The target is a bacterial DUF3343 domain-containing protein, possibly just one domain of it.

Target sequence: MESNVLYLFKNTRAVILAQKSIIKLNLKCLIIPVPRTISSECGMCIETKKSNEELIDKTLDELGIYYHKK

Starting antibody Fv, numbered sequentially along its heavy (H:) and light (L:) chains: VH: QVHLVQSGSELKKPGASVKVSCKASGYTSTIFILKWVRQAPGQGLEWMGWIMPEYRISAYAQGFTGRFVFSLDTSVDTAFLEISSLKTEDTGIYYCATRIEVPDPDDPGGYKQSSVWGRGTLVTVSS VL: QSVLTQPPSASGTPGQSVNISCSGSSSNIGDMYVYWYQQLPGTAPKLLIYRNDERASGVPDRFSGSKSDTSASLAISGLRSEDEADYYCATYDMDQGTSLFGGGTKLTVL

Structure prediction before any mutation:
């Protein structure tokens, strides 16, 4: 069973930029609240299938977006 | 190794069109994004936009959304920049470029980035 | 003027160190990775620094990048005559929705 991966960003503008870029690739993703197991602070992140990881990583790298994966 | 070979200089009159080619060779499957960059005479660099060859998705920078079209002919691994309704301010050198990952000799299993650029195509637009 | 502001020129003598600055804003340098490109006279540009401070393949360790707040800096130590070139910072700008180059800095070595 394929798991999900979470992408965390510096701020909301970065999340939205990343989501728009992922949607242009015709990939599915969700904007969800950052799970409390990862951070006690409020914030949003992107959840997607692990199979999308390589393409999303390359795209975010080309944009120059700071991100962390969980 | 990836190499980008660009077409030769062009001399055009205002109102004409030009199509600059950028032929890729070597490990062309490693090209994720191909970018186009303009440099007017004696001026700095400008990002024009990019194309993702595998997905045939393009994006154009502000100011390049009208007369500029990126396209591909994957049968010969060649990208094109077409500029229509040429103006004298379109005079400059046009580069195609990409960033690639190469093995890092100082960190086994690691990678560094490098860039690959065509030599540039001079487009001169004058009456 | 350019959104990413660089000094138009810089100079030094062989063996000196120089810094080339790049001033931006929170919509670009503040939140996005910075890249540096070198353009030798009569040639295409090449990548020097990516992700703020990572040297591209084949780039000597006398080149280094850094950033603080909304500014970035390219440092060149042990200047050599072959370092005479134009240097450009680059980053994505979220307000314009595009990547940008700085205006460029012409470095003269003696």
């Amino acid at each position: 069973m394929e798991s999900n991966v979470l992408y965390l960003f510096k701020n909301t503008r970065a999340v939205i930029l990343a989501q728009k870029s992922i949607i242009k690739l015709n990939l599915k993703c969700l904007i969800i609240p950052v799970p409390r197991t990862i951070s006690s602070e409020c914030g949003m992140c992107i959840e997607t299938k692990k199979s999308n990881e390589e393409l999303i990583d390359k795209t975010l790298d080309e944009l120059g977006i700071y991100y962390h994966k969980k | 190794q990836v190499h980008l070979v660009q077409s030769g200089s062009e001399l055009k009159k205002p109102g004409a069109s030009v199509k600059v080619s950028c032929k890729a060779s070597g490990y062309t499957s490693t090209i994720f994004i191909l970018k186009w960059v303009r440099q007017a005479p004696g001026q700095g660099l400008e990002w024009m936009g990019w194309i993702m060859p595998e997905y045939r998705i393009s994006a154009y920078a502000q100011g390049f959304t009208g007369r500029f079209v990126f396209s591909l002919d994957t049968s010969v691994d060649t990208a094109f920049l077409e500029i229509s309704s040429l103006k004298t301010e379109d005079t400059g050198i046009y580069y195609c470029a990409t960033r690639i990952e190469v093995p890092d000799p100082d960190d086994p299993g690691g990678y560094k980035q490098s860039s690959v650029w065509g030599r540039g195509t001079l487009v001169t637009v004058s009456s | 003027q350019s959104v990413l502001t660089q000094p138009p020129s810089a100079s030094g003598t062989p063996g000196q160190s120089v810094n080339i600055s790049c001033s931006g804003s929170s919509s670009n340098i503040g939140d996005m990775y910075v890249y540096w490109y070198q353009q030798l006279p009569g040639t295409a540009p090449k990548l020097l620094i990516y992700r703020n401070d990572e040297r591209a393949s084949g780039v000597p360790d006398r080149f280094s990048g850094s950033k603080s707040d909304t500014s970035a800096s390219l440092a060149i130590s042990g200047l050599r005559s072959e370092d005479e070139a134009d240097y450009y910072c680059a980053t994505y700008d979220m307000d314009q929705g595009t990547s940008l180059f700085g205006g460029g800095t012409k470095l003269t070595v003696l």

All structures and effects described here come from computational predictions of the binding interface, not from measurements.

The first variant pairs L:G30Y with L:D95W, and predicted affinity decreases. Position L:30 keeps its backbone hydrogen bond to the target's Lys10 (residues without a prefix are always the target's). But L:Asp95 formed a salt bridge with Arg13, and the tryptophan finds no lasting partner. That loss may contribute, though the two swaps cannot be separated. The starting sequence remains the working design.

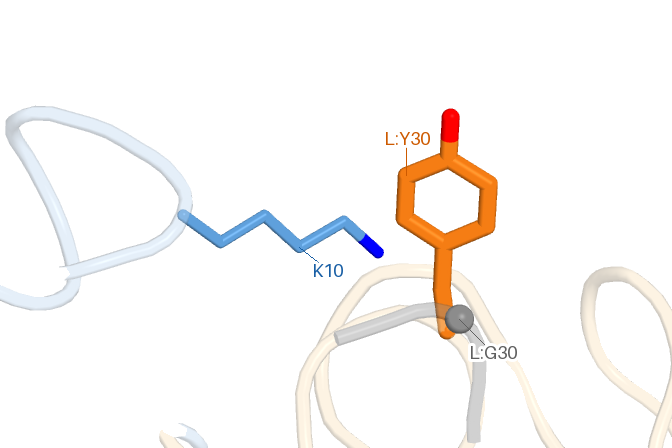
L:G30Y beside target Lys10, with the old side chain in gray, the new one in orange and target residues in blue. In every panel, a dashed line is a polar contact in that particular model; the discussion ignores those that don't recur across predictions.

H:I33Y, in the first heavy-chain loop, is expected to enhance affinity. The isoleucine rested against Glu62 alone. Tyrosine keeps that contact, packs on Thr59 in place of H:Phe32, and hydrogen-bonds to it as well. A large ring with a polar tip seems to suit this partly polar helix surface. The swap joins the working design.

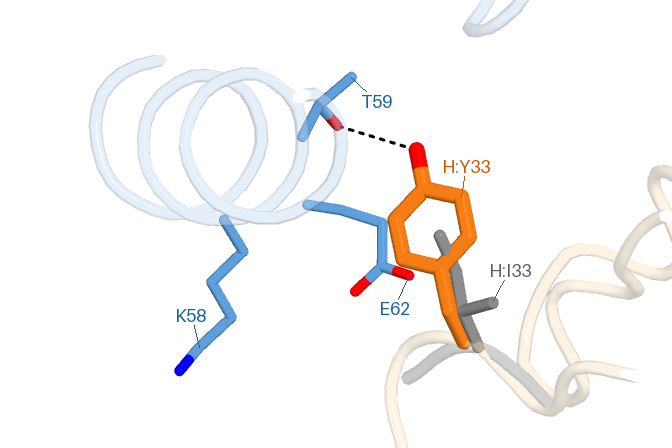
H:I33Y with target Lys58, Thr59 and Glu62.

With L:G30N and L:D95E, predicted affinity is essentially unchanged. The bond from L:30 to Lys10 uses the backbone, so asparagine makes it too, and glutamate preserves the salt bridge to Arg13. Elsewhere, H:Tyr33 loses its hydrogen bond and H:Glu101 approaches the like-charged Asp61. Neither swap is kept.

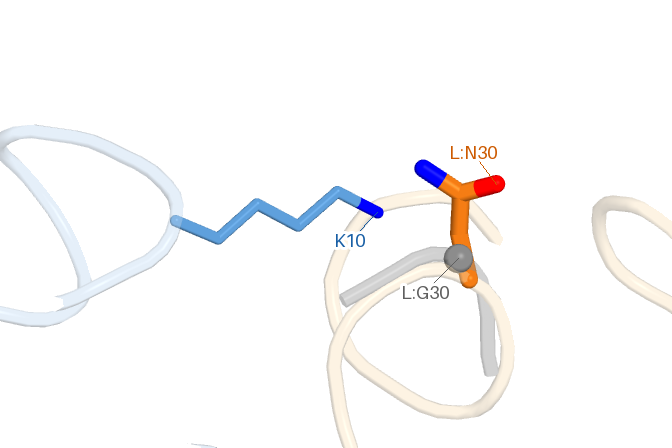
L:G30N with target Lys10.

Combining L:Y33M and L:D95I also leaves predicted affinity about level. Methionine retains the tyrosine's backbone bond to Gly64 and its packing on Gly64 and Tyr66, but misses Ile65, and H:Tyr33 again loses its hydrogen bond. Isoleucine gives up Arg13, yet L:Asp31 takes over that salt bridge, perhaps compensating. The working design stays as it is.

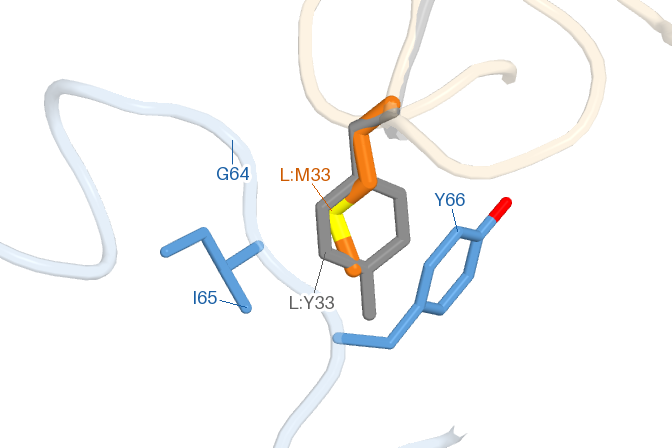
L:Y33M with target Gly64, Ile65 and Tyr66.

Next come H:F32Y and H:R99S, and predicted affinity increases. The phenylalanine lay against Leu55 and Lys58. Tyrosine stays on Lys58, and its hydroxyl adds a hydrogen bond to Glu54. Serine, meanwhile, forfeits the arginine's salt bridge to Glu62 and its bonds to the Asp61 and Glu62 backbone, while H:Gln113 and L:Tyr35 let go of Asp61. The new bond may help, but contacts alone don't explain a gain amid so many losses. Both swaps are carried forward.

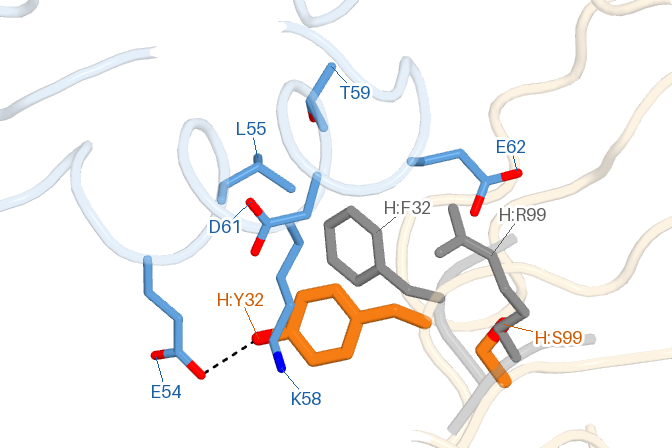
H:F32Y and H:R99S with target Glu54, Leu55, Lys58, Asp61 and Glu62.

L:Y33R together with L:M94D is expected to reduce affinity sharply. Arginine keeps the tyrosine's contacts from Gly64 to Tyr66 and even adds a salt bridge to Asp61. However, where L:Met94 nestled against Arg13 and Leu17, the shorter aspartate only grazes them, and the Arg13 salt bridge passes from L:Asp95 to L:Asp31. Weaker packing may outweigh the added charge pair here. Both swaps are dropped.

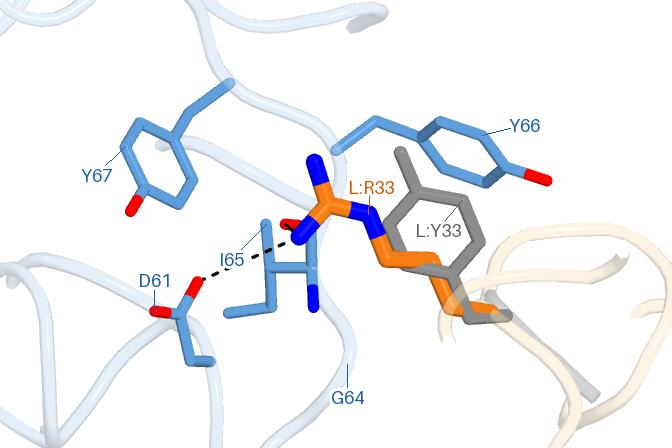
L:Y33R with target Asp61, Gly64, Ile65 and Tyr66.

For H:Y33L with L:R51S, predicted affinity decreases steeply. Leucine touches Glu62 but not Thr59, much like the original isoleucine, and serine cannot replace the salt bridge from L:Arg51 to Asp61. Either loss could matter, and new hydrogen bonds from H:Ser99 and L:Tyr35 apparently fall short of repaying them. The working design is retained.

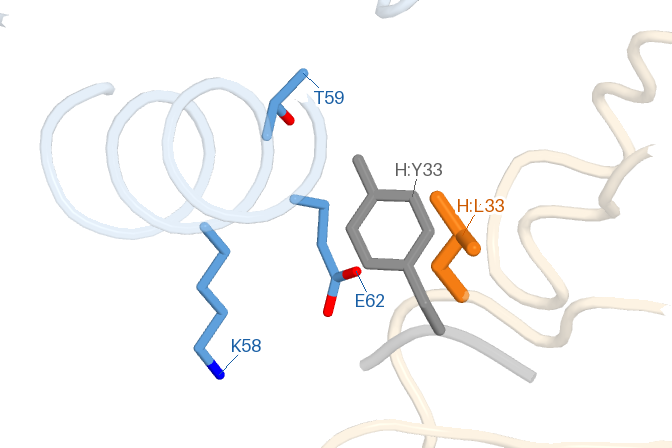
H:Y33L with target Lys58, Thr59 and Glu62.

The swaps L:M32L and L:N52D bring a decrease in predicted affinity. Methionine spanned Leu17 and Ile65, whereas the branched leucine sits on Gly64 and Ile65. Aspartate keeps the asparagine's hydrogen bond to Tyr66, but adds a negative charge, which may be unwelcome on the same face as Asp61. Neither is adopted.

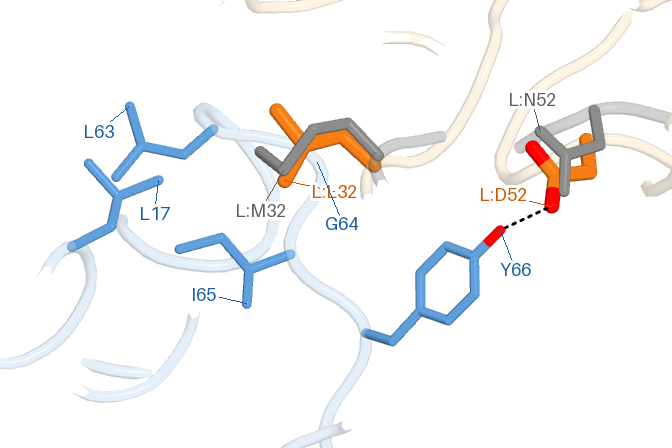
L:M32L and L:N52D with target Leu17, Gly64, Ile65 and Tyr66.

When H:E54K is combined with H:S99R, predicted affinity increases. The returning arginine restores the salt bridge to Glu62 and a bond to the Asp61 backbone, both absent with serine. Position H:54 has no stable target contact before or after, though a positive charge could complement the acidic helix from a distance. The arginine offers the more visible explanation, but neither swap is isolated. Both enter the working design.

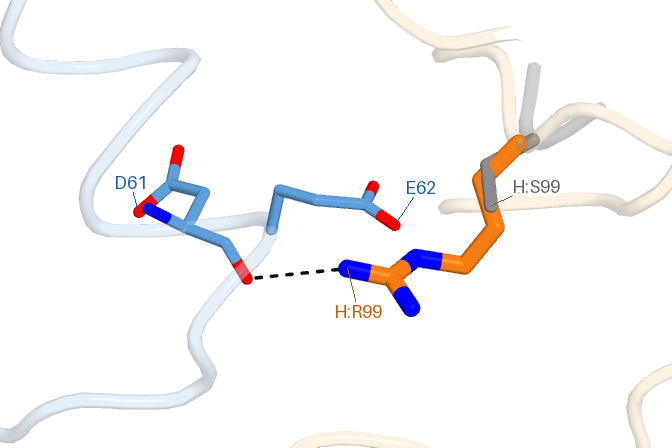
H:S99R with target Asp61 and Glu62.

A variant with H:M52I and L:M32L is expected to reduce affinity greatly. H:Met52 packed on Leu25, which the shorter, branched isoleucine scarcely reaches, and H:Tyr32 loses its bond to Glu54. Leucine at L:32 contacts Ile65 just as methionine did. A looser heavy-chain fit is a plausible contributor, and the variant is set aside.

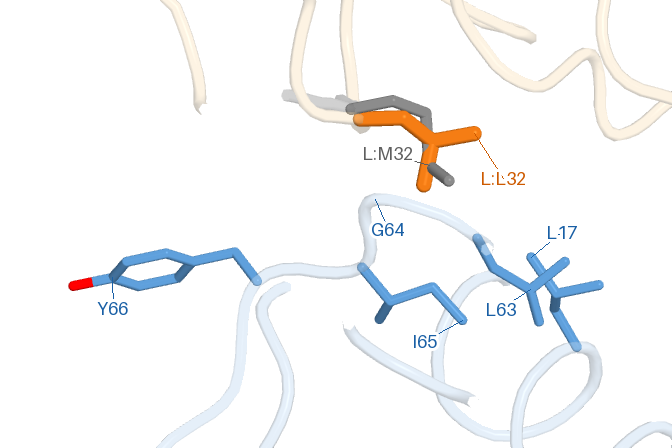
L:M32L with target Leu17, Leu63, Gly64 and Ile65.

L:D31L plus L:M94D makes little difference to predicted affinity. Leucine exchanges the aspartate's salt bridge to Lys10 and hydrogen bond to Asn11 for packing on Arg13 and Ala14. This time L:Asp94 stays against Leu17 and forms salt bridges with Arg13 and Lys20, so its fit appears to depend on its neighbors. These gains may offset the losses, which include H:Met52 leaving Leu25. Nothing is carried forward.

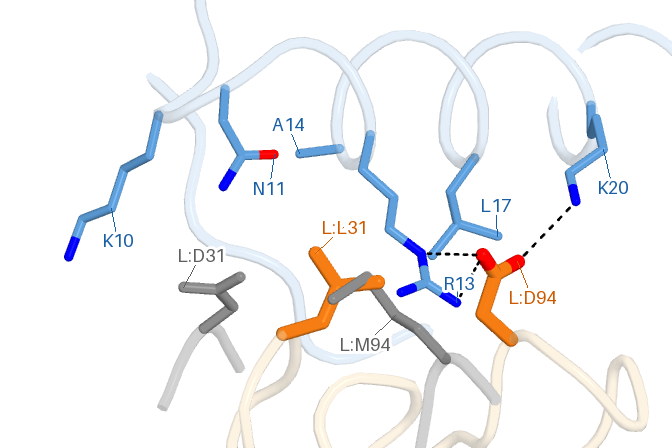
L:D31L and L:M94D with target Lys10, Asn11, Arg13, Ala14, Leu17 and Lys20.

Pair L:D31L with L:Y33R, and predicted affinity decreases. Leucine again abandons Lys10 and Asn11, now packing only on Arg13, and the backbone bond from L:Gly30 to Lys10 goes too. Arginine holds Gly64 and Tyr66 but loses Ile65, with no salt bridge in return. The polar losses seem poorly compensated, and the working design stands.

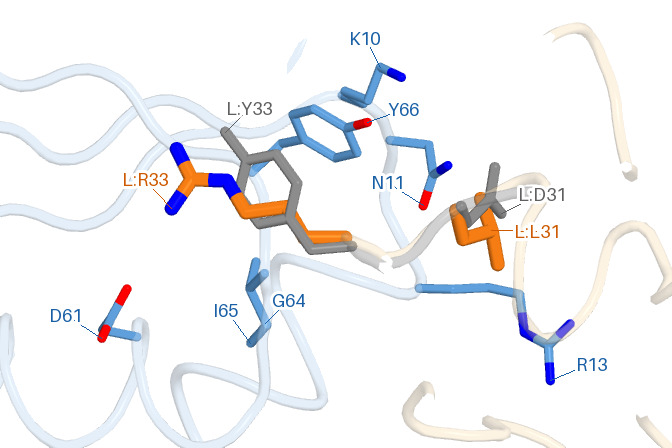
L:D31L and L:Y33R with target Lys10, Asn11, Arg13, Asp61 and Gly64 to Tyr66.

Putting L:Y33R with L:Y92D produces a large decrease in predicted affinity. L:Tyr92 covered Leu17 and Leu63, while aspartate reaches only Leu63 and puts a charge against a greasy patch. L:Arg33 pairs with Asp61, but both it and L:Met32 lose Ile65. Poorer hydrophobic cover is the likely cost, so the swaps are discarded.

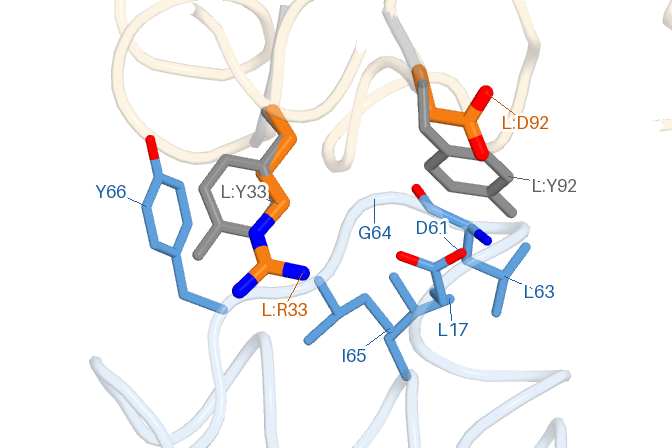
L:Y33R and L:Y92D with target Leu17, Asp61, Leu63 and Gly64 to Tyr66.

With L:D31L and L:M32L, predicted affinity holds roughly steady. L:Leu31 trades the bonds to Lys10 and Asn11 for Arg13 and Ala14, and L:Leu32 reaches Leu17 and Gly64 as well as Ile65. This broader packing may balance the lost polar contacts, including hydrogen bonds from H:Tyr33 and H:Arg99. The working design is unchanged.

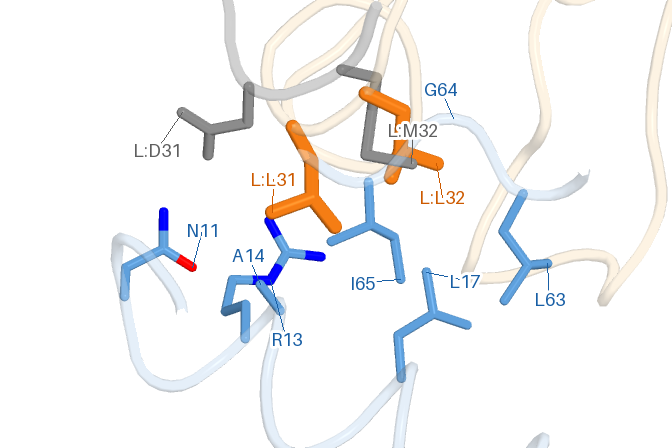
L:D31L and L:M32L with target Asn11, Arg13, Ala14, Leu17, Gly64 and Ile65.

H:Y55V alongside L:Y33R is expected to leave affinity much the same. The heavy-chain tyrosine packed on Leu55, whereas the small valine just brushes Leu25 and Leu55. L:Arg33 loses Ile65 but bridges to Asp61, and H:Gln113 bonds to Asp61 too. Evidently arginine can be tolerated at L:33, so the earlier decreases cannot simply be blamed on it. The pair is not kept.

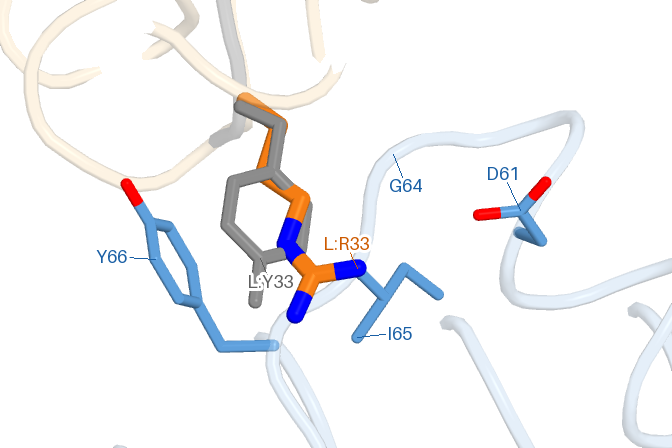
L:Y33R with target Asp61, Gly64, Ile65 and Tyr66.

L:M32L on its own is expected to reduce affinity. Both side chains pack on Ile65, and H:Arg99 and H:Gln113 even gain interactions with Asp61, so the contacts don't account for the result. Flexible methionine may simply fit better while L:Asp31 is next door. Methionine stays.

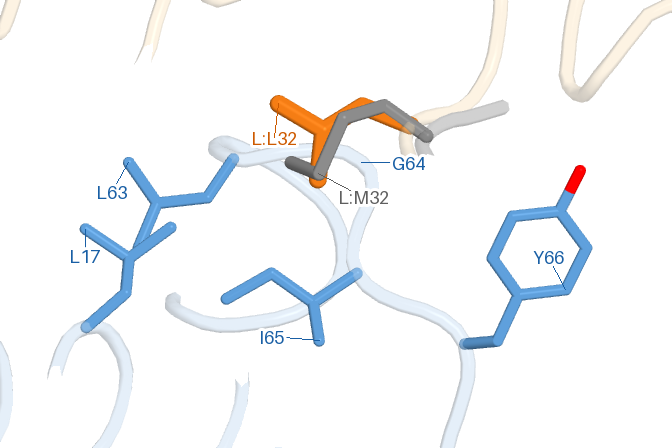
L:M32L with target Leu17, Leu63, Gly64 and Ile65.

The best design overall carries H:F32Y, H:I33Y and H:E54K, with H:Arg99 restored and the light chain untouched. Its interface is confidently modelled, and its predicted affinity is far higher than at the start.

Final design: VH: QVHLVQSGSELKKPGASVKVSCKASGYTSTIYYLKWVRQAPGQGLEWMGWIMPKYRISAYAQGFTGRFVFSLDTSVDTAFLEISSLKTEDTGIYYCATRIEVPDPDDPGGYKQSSVWGRGTLVTVSS VL: QSVLTQPPSASGTPGQSVNISCSGSSSNIGDMYVYWYQQLPGTAPKLLIYRNDERASGVPDRFSGSKSDTSASLAISGLRSEDEADYYCATYDMDQGTSLFGGGTKLTVL

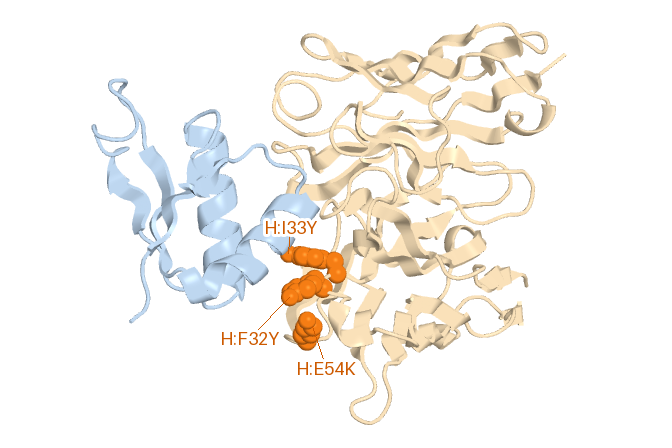
The final complex, with the target in pale blue, the binder in pale orange and side chains that differ from the start as orange spheres.

So what does this target want? Along the helix from Glu54 to Glu62, the predictions favor aromatic rings that can also hydrogen-bond: tyrosine at H:33 for Thr59, the one gain traced to a single swap, and probably tyrosine at H:32 for Glu54. They favor positive partners for the acidic residues, with H:Lys35 and H:Arg99 at Glu62 and L:Arg51 at Asp61.

The nonpolar patches appear to need side chains with reach: H:Met52 on Leu25, L:Tyr92 on Leu17 and Leu63, and L:Met32 on Ile65. At L:33, the backbone bond to Gly64 survives every substitution, and no variant replacing the tyrosine improves predicted affinity. Around Lys10 and Arg13, the acidic L:Asp31 and L:Asp95 fit well, although some variants manage without one of them when other contacts form.

The predictions argue against leucine alone at L:32 and, less certainly because those swaps came in pairs, against shortening H:Met52, removing L:Arg51 or placing an acid at L:92. They favor preserving close packing, since an extra salt bridge does not reliably make up for losing it.